# Designing a minibinder against GreA

A leucine lies on a strand of the target, between a loop of small residues on one side and a pair of glutamates on the other. The target is transcription elongation factor GreA from an Anaerolineales bacterium, possibly just one domain of it. All structures and binding outcomes here are computed, and none has been measured.

Target sequence: MDKPSYVTEKGLADLKEKLTHLTEVKRPEVIEQMQNVKADGEWMDNTEFQLFEDELALIDGRIRELQLMLDNAQLIEPGNEANIVEIGETVVVRTEEGEIERYTIVGVAEADPSAGFISNESPLAQALLNHKIGEDVVVKAPAGELRFRIVAIT

Starting binder: SSEAERRRVFRALLRAIARVNVPLEPAAGPPSWAQRLDFLAREGENPELPEALRAALRAFVERERRQ

The leucine is Leu146, the loop runs from Ala141 to Gly144, and the glutamates are Glu96 and Glu97. Residues numbered up to 67 belong to the binder, and all higher numbers here belong to the target. Each candidate is built on and compared with the reference, the best design so far.

## The end of the binder's first helix

What happens with Asn21Gln, where the loop asparagine touches and hydrogen-bonds to Glu121?

Prediction: The effect is negative. Gln21 touches Val108 and Glu121 but bonds to Ser119 instead, so a longer side chain may fit this spot poorly.

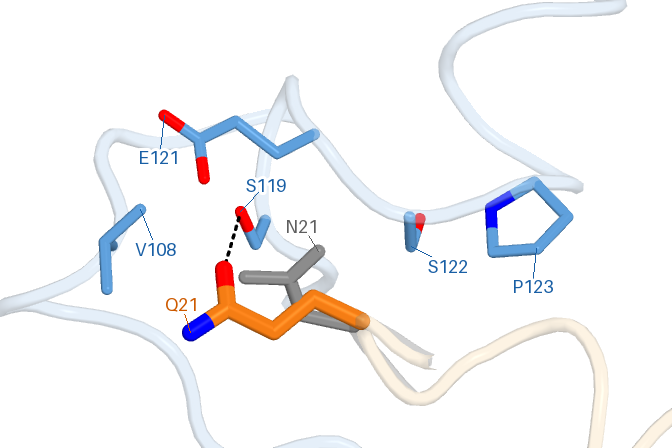
Asn21Gln near Val108, Ser119 and Glu121, with the old side chain gray, the new one orange and target residues blue. Dashes in these pictures mark polar contacts in a single prediction; the description keeps to bonds found in a majority of the models.

How does Ala18Trp fare, at a helix position whose backbone hydrogen-bonds to that of Leu124?

Prediction: The effect is strongly negative, and no reliable bound arrangement emerges. Tryptophan is probably too bulky where the backbones come so close.

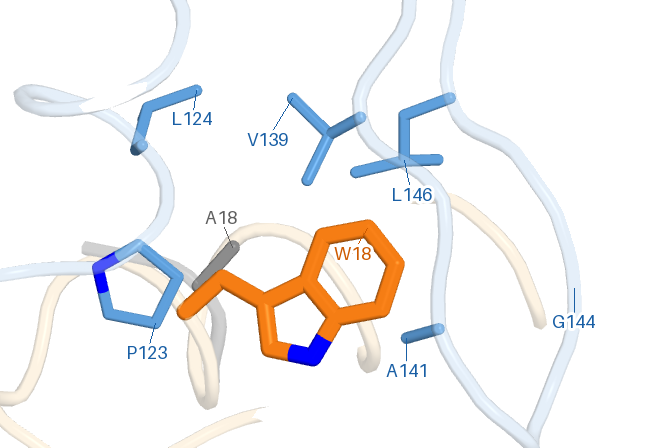
Ala18Trp near Leu124, Val139 and Leu146.

What about Arg11Tyr/Arg15Gln? Arg11 forms salt bridges with Glu96 and Glu97, Arg15 with Glu97 and Glu101, and both lie against Leu146.

Prediction: The effect is negative, and the binder's placement becomes uncertain. Removing two positive charges opposite an acidic patch is a plausible cause.

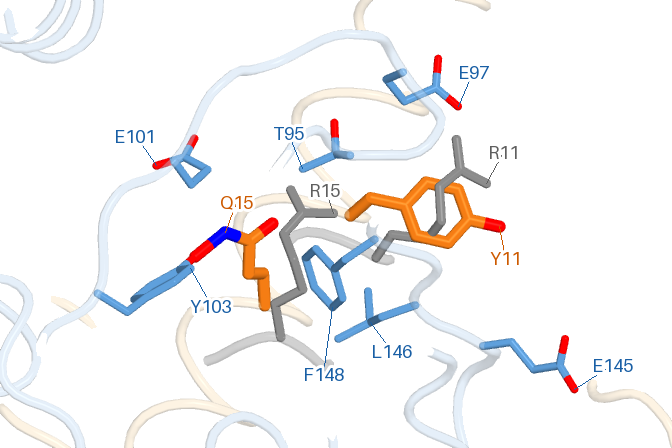
Arg11Tyr/Arg15Gln near Glu97, Glu101 and Leu146.

What does Ala18Val/Val20Tyr do, given Ala18's backbone bond to Leu124 and Val20's contact with Pro113?

Prediction: The effect is positive, and this becomes the reference. Val18 keeps the bond and reaches Pro123, Val139 and Leu146, while Tyr20 stays on Pro113. Valine may fill a small hydrophobic hollow, though either replacement could be responsible.

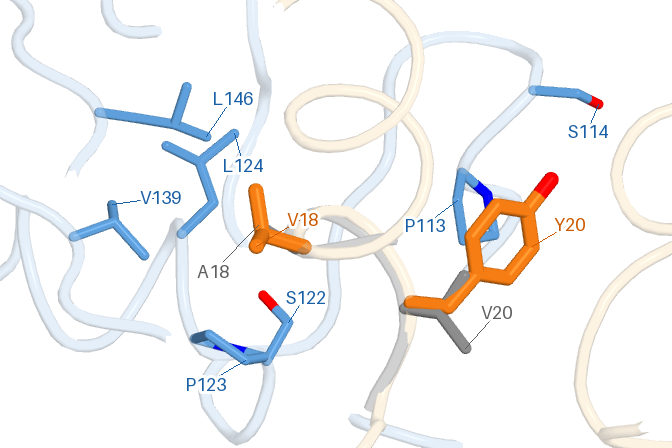
Ala18Val/Val20Tyr near Pro113, Pro123, Val139 and Leu146.

Arg19 pairs with Glu101, hydrogen-bonds to Tyr103 and leans on Ile118. What follows from Arg19Ser?

Prediction: A positive effect, so Ser19 is carried forward. It only grazes Pro113, Ile118, Ser122 and Leu124, while Arg15 loses Glu101 and Val18 loses Leu146. The contacts do not explain the gain.

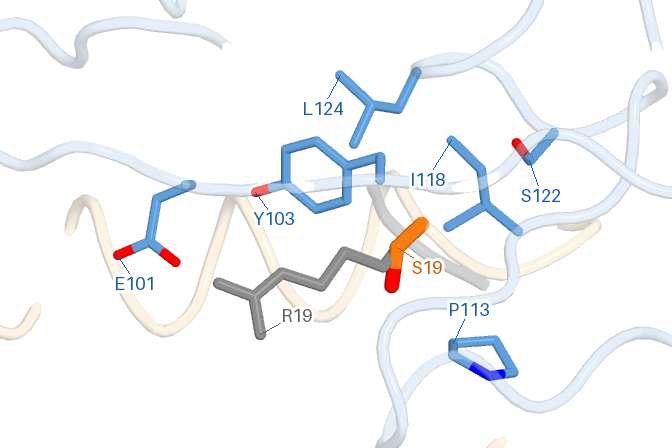
Arg19Ser near Glu101, Tyr103 and Ile118.

## Along both helices

Does Ala4Glu matter, at a first-helix position with no lasting target contact?

Prediction: The effect is neutral and the reference stands. Glu4 makes no lasting contact either.

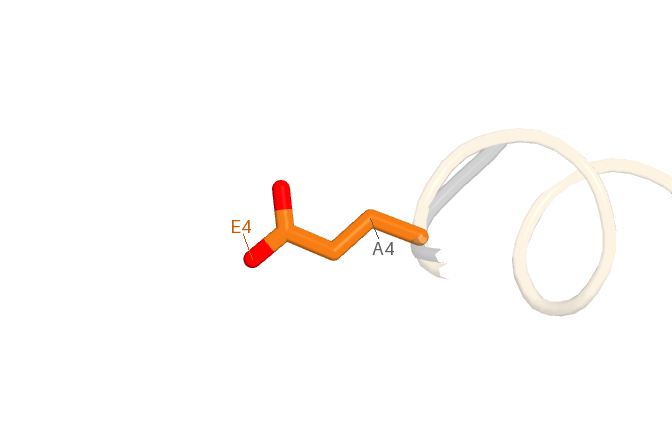
Ala4Glu, with no target residue close enough to draw.

How does Val18Ser/Gln35Glu/Phe39Tyr compare? Val18 touches Val139. In the second helix, Gln35 has no regular partner and Phe39 covers Pro142 and Ala143.

Prediction: The effect is negative. Ser18 keeps the backbone bond but loses Val139, while the other two positions are unchanged in their contacts. Lost hydrophobic packing is a possible reason, though it is not tested alone.

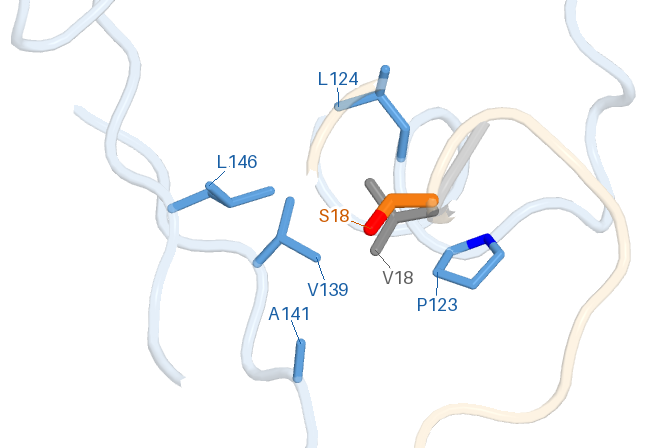
Val18Ser near Leu124 and Val139.

What comes of Val22Phe/Arg36Leu, where Val22 brushes Pro123 and Arg36 rests on Ala143?

Prediction: A large negative effect. Both new residues keep those contacts, and the binder's Pro31 loses Gly144. So small a shift leaves the size of the drop unexplained.

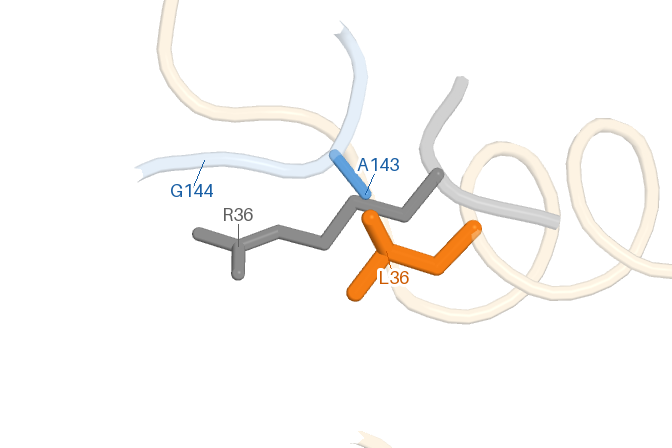
Arg36Leu near Ala143 and Gly144.

## Around the target's Ala141 to Gly144 loop

What is the result of Arg11Tyr/Leu24Lys/Glu25Arg? Arg11 pairs with Glu96 and Glu97, Leu24 touches Pro123, Ala141 and Pro142, and Glu25 skims Pro142.

Prediction: The effect is negative. Tyr11 touches Glu97 and Leu146 without salt bridges, Lys24 retains only Pro123, and Arg25 makes glancing contacts. Lost charge pairing and reduced packing may both contribute.

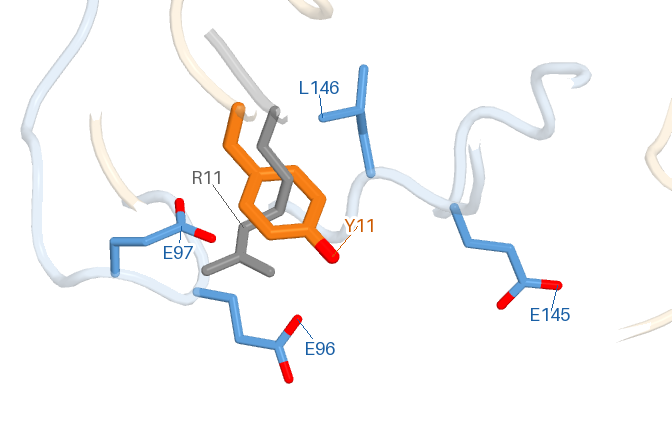
Arg11Tyr near Glu96, Glu97 and Leu146.

And Arg7Met/Leu14Phe/Asn21Ala? Arg7 has no stable contact, Leu14 touches Ala143 and Leu146, and Asn21 meets Glu121 and bonds to the Ser122 backbone.

Prediction: The effect is positive, and all three enter the reference. Phe14 adds Ala141 and Gly144, Ala21 still touches Glu121, and Met7 remains unengaged. Val18 regains Leu146, Glu25 settles on Pro142, and Ala27 gains a backbone bond to Ala141. A flat ring plausibly suits this loop of small residues, but the credit cannot be divided.

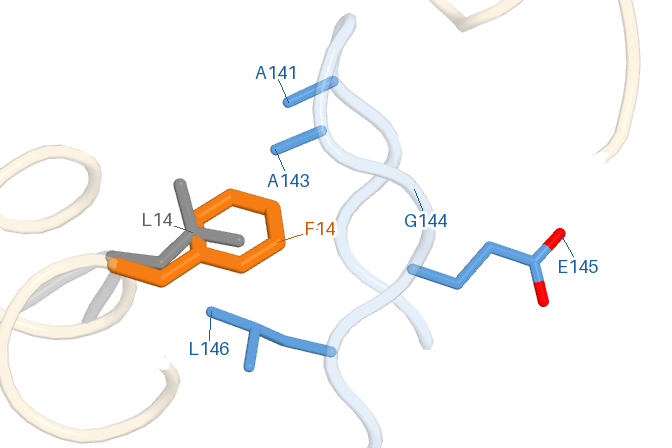
Leu14Phe near Ala141, Ala143, Gly144 and Leu146.

What changes with Ala27Tyr, given that backbone bond to Ala141 and a contact with Pro142?

Prediction: There is no clear effect, so Ala27 stays. Tyr27 spreads over Lys140, Ala141, Gly144 and Glu145 but gives up the bond and Pro142. Gains and losses may cancel.

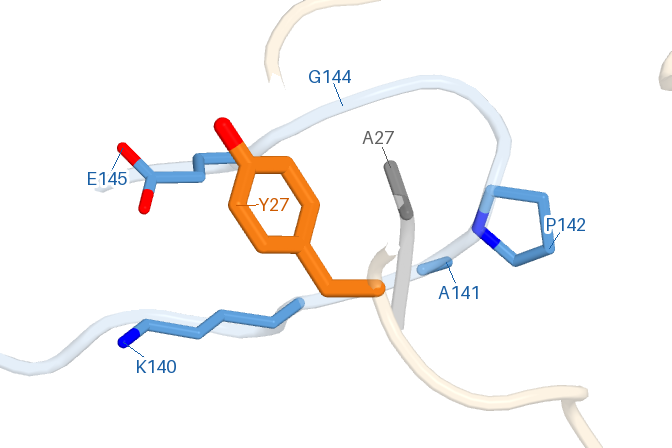
Ala27Tyr near Lys140, Ala141 and Glu145.

How does Phe14His/Val18Leu do, when Phe14 spans the target loop and Leu146, and Val18 touches Val139 and Leu146?

Prediction: The effect is sharply negative. His14 loses Ala141 and Gly144, and Leu18 trades Val139 for Pro123 and Ala141. Histidine may be too polar, leucine too long, or both.

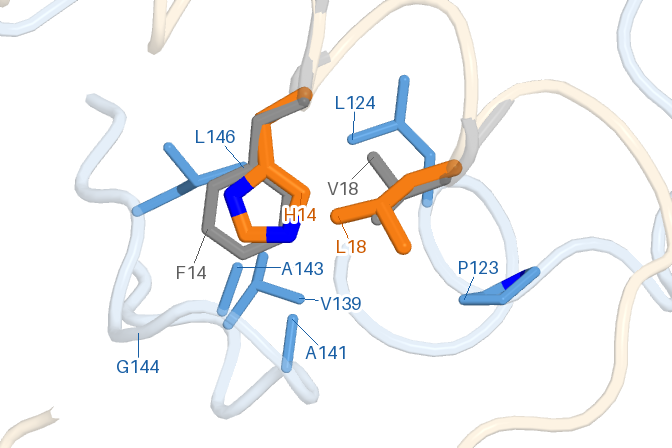
Phe14His/Val18Leu near Val139, Ala141 and Leu146.

## The target's strands and acidic patch

What does Arg15Thr/Ser19Glu/Glu25Gln bring? Arg15 pairs with Glu97 and lies across Thr95, Leu146 and Phe148. Ser19 grazes residues including Ile118, and Glu25 touches Pro142.

Prediction: A strongly negative effect, with no dependable placement of the binder. Removing a positive charge and adding a negative one near the target's glutamates could be the cause.

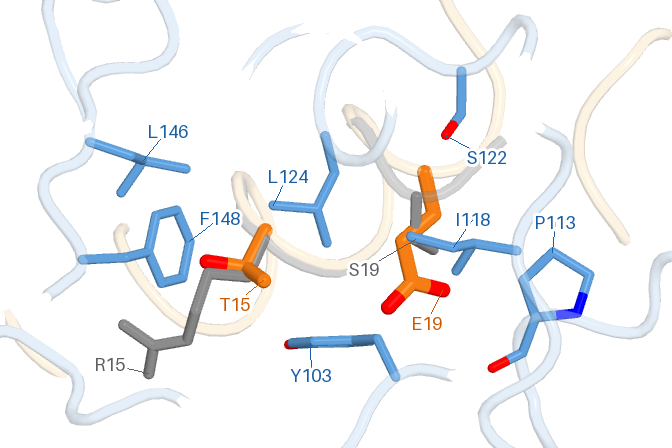
Arg15Thr/Ser19Glu laid onto the reference's pose, near Tyr103, Ile118 and Phe148.

Where does Arg11His/Arg15Met/Ala21Arg lead, with both arginines salt-bridged to the acidic patch and Ala21 against Glu121?

Prediction: The effect is strongly negative. His11 hydrogen-bonds to Glu97, Met15 contacts Tyr103, Leu124, Leu146 and Phe148, and Arg21 pairs with Glu121. These apparently cannot offset the lost salt bridges, and a long residue at 21 may itself be costly.

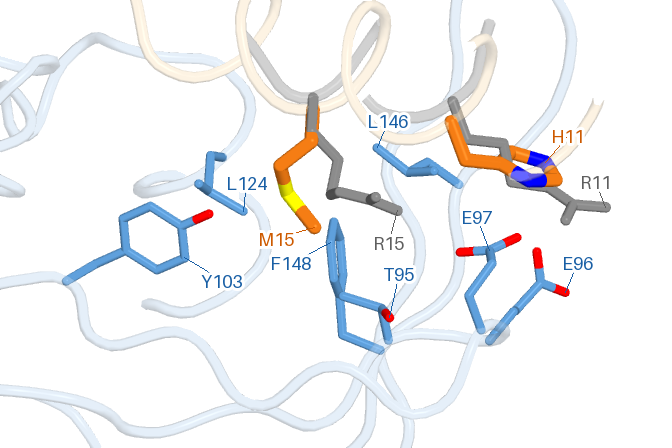
Arg11His/Arg15Met near Glu96, Glu97 and Phe148.

## The binder's loop and its neighbours

Does Leu24Ile make a difference, where leucine touches Pro123 and Ala141?

Prediction: The effect is neutral, and Leu24 stays. Isoleucine keeps both contacts, suggesting that either hydrophobic shape fits.

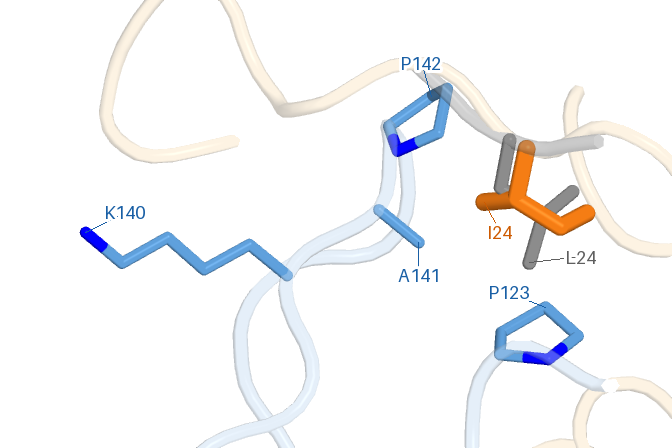
Leu24Ile near Pro123 and Ala141.

What about Pro31Glu/Arg42Met, where Pro31 sits on Ala143 and Gly144 and Arg42 just reaches Pro142?

Prediction: The negative effect is large. Glu31 keeps only Ala143, Met42 has no steady partner, and Ala27 loses Pro142. Proline's rigidity may help shape the binder's loop, though Met42 could share the blame.

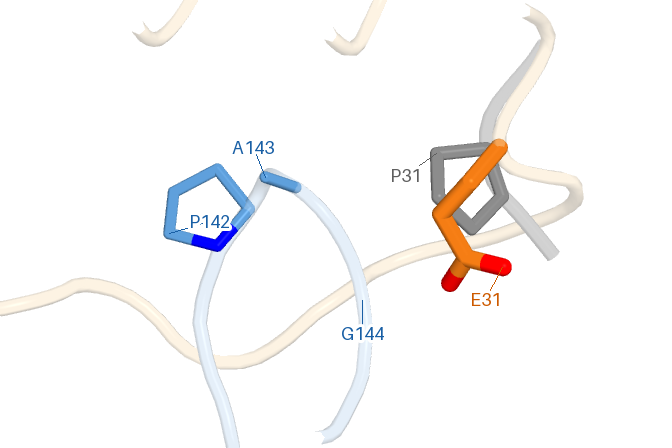
Pro31Glu near Ala143 and Gly144.

How does Phe14Ile/Arg15Lys/Glu25Ser turn out? Phe14 covers the target loop, Arg15 reaches Thr95 and Glu97, and Glu25 rests on Pro142.

Prediction: The effect is heavily negative. Ile14 loses Ala141 and Gly144, Lys15 leaves Thr95 and Glu97 and pairs with Glu101, and Ser25 hardly meets Pro142. Keeping hydrophobicity and charge seems insufficient when shape and reach change.

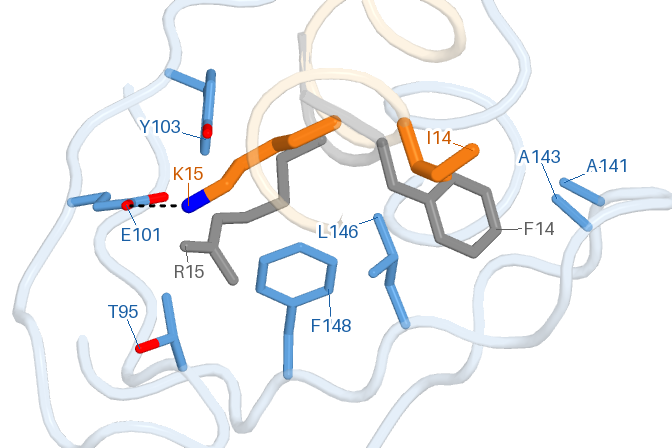
Phe14Ile/Arg15Lys near Glu101, Ala143 and Leu146.

What happens with Leu24Ile/Glu25Asp, where Leu24 touches Pro123 and Ala141 and Glu25 touches Pro142?

Prediction: The effect is negative. Ile24 keeps its contacts, but Asp25 only brushes Lys140, Ala141 and Pro142. Since Leu24Ile alone is neutral, the shorter aspartate is the likely cause.

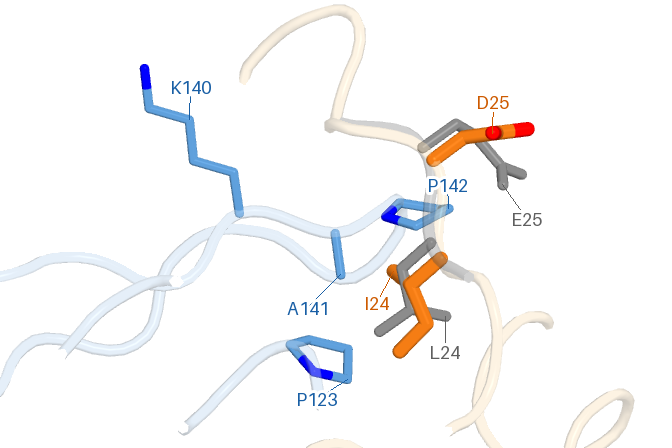
Leu24Ile/Glu25Asp near Pro123, Ala141 and Pro142.

## The whole interface

The best design carries Arg7Met/Leu14Phe/Ala18Val/Arg19Ser/Val20Tyr/Asn21Ala. Its predicted binding is far better than the starting binder's, and its interface is modelled with confidence.

Final binder: SSEAERMRVFRALFRAIVSYAVPLEPAAGPPSWAQRLDFLAREGENPELPEALRAALRAFVERERRQ

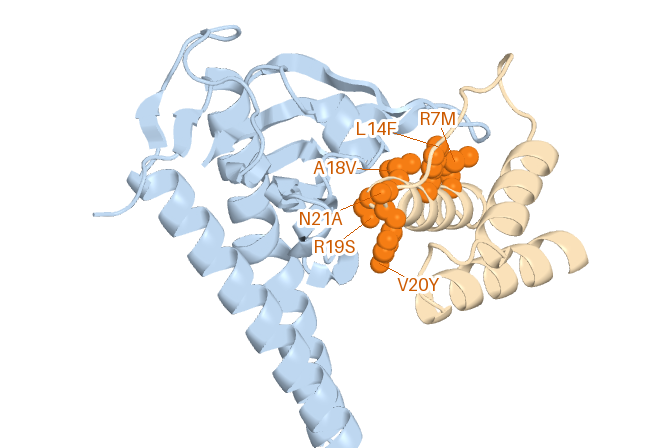
The final complex, with the target pale blue, the binder pale orange and side chains that differ from the start as orange spheres.

The predictions favor a first helix that covers Leu146 with both hydrophobic and charged side chains. That means phenylalanine at 14 against the loop of small residues, and compact valine at 18 beside Val139, its backbone bonded to Leu124. Arginines at 11 and 15 face the glutamates, and small residues suit 19 and 21.

Around Pro142 and Ala143, the predictions favor leucine or isoleucine at 24, glutamate over aspartate at 25, and keeping Pro31, Arg36 and Phe39. They disfavor bulk at 18, long side chains at 21 and replacing Arg11 or Arg15. Many of these preferences rest on combined replacements, so they are less certain for any single position.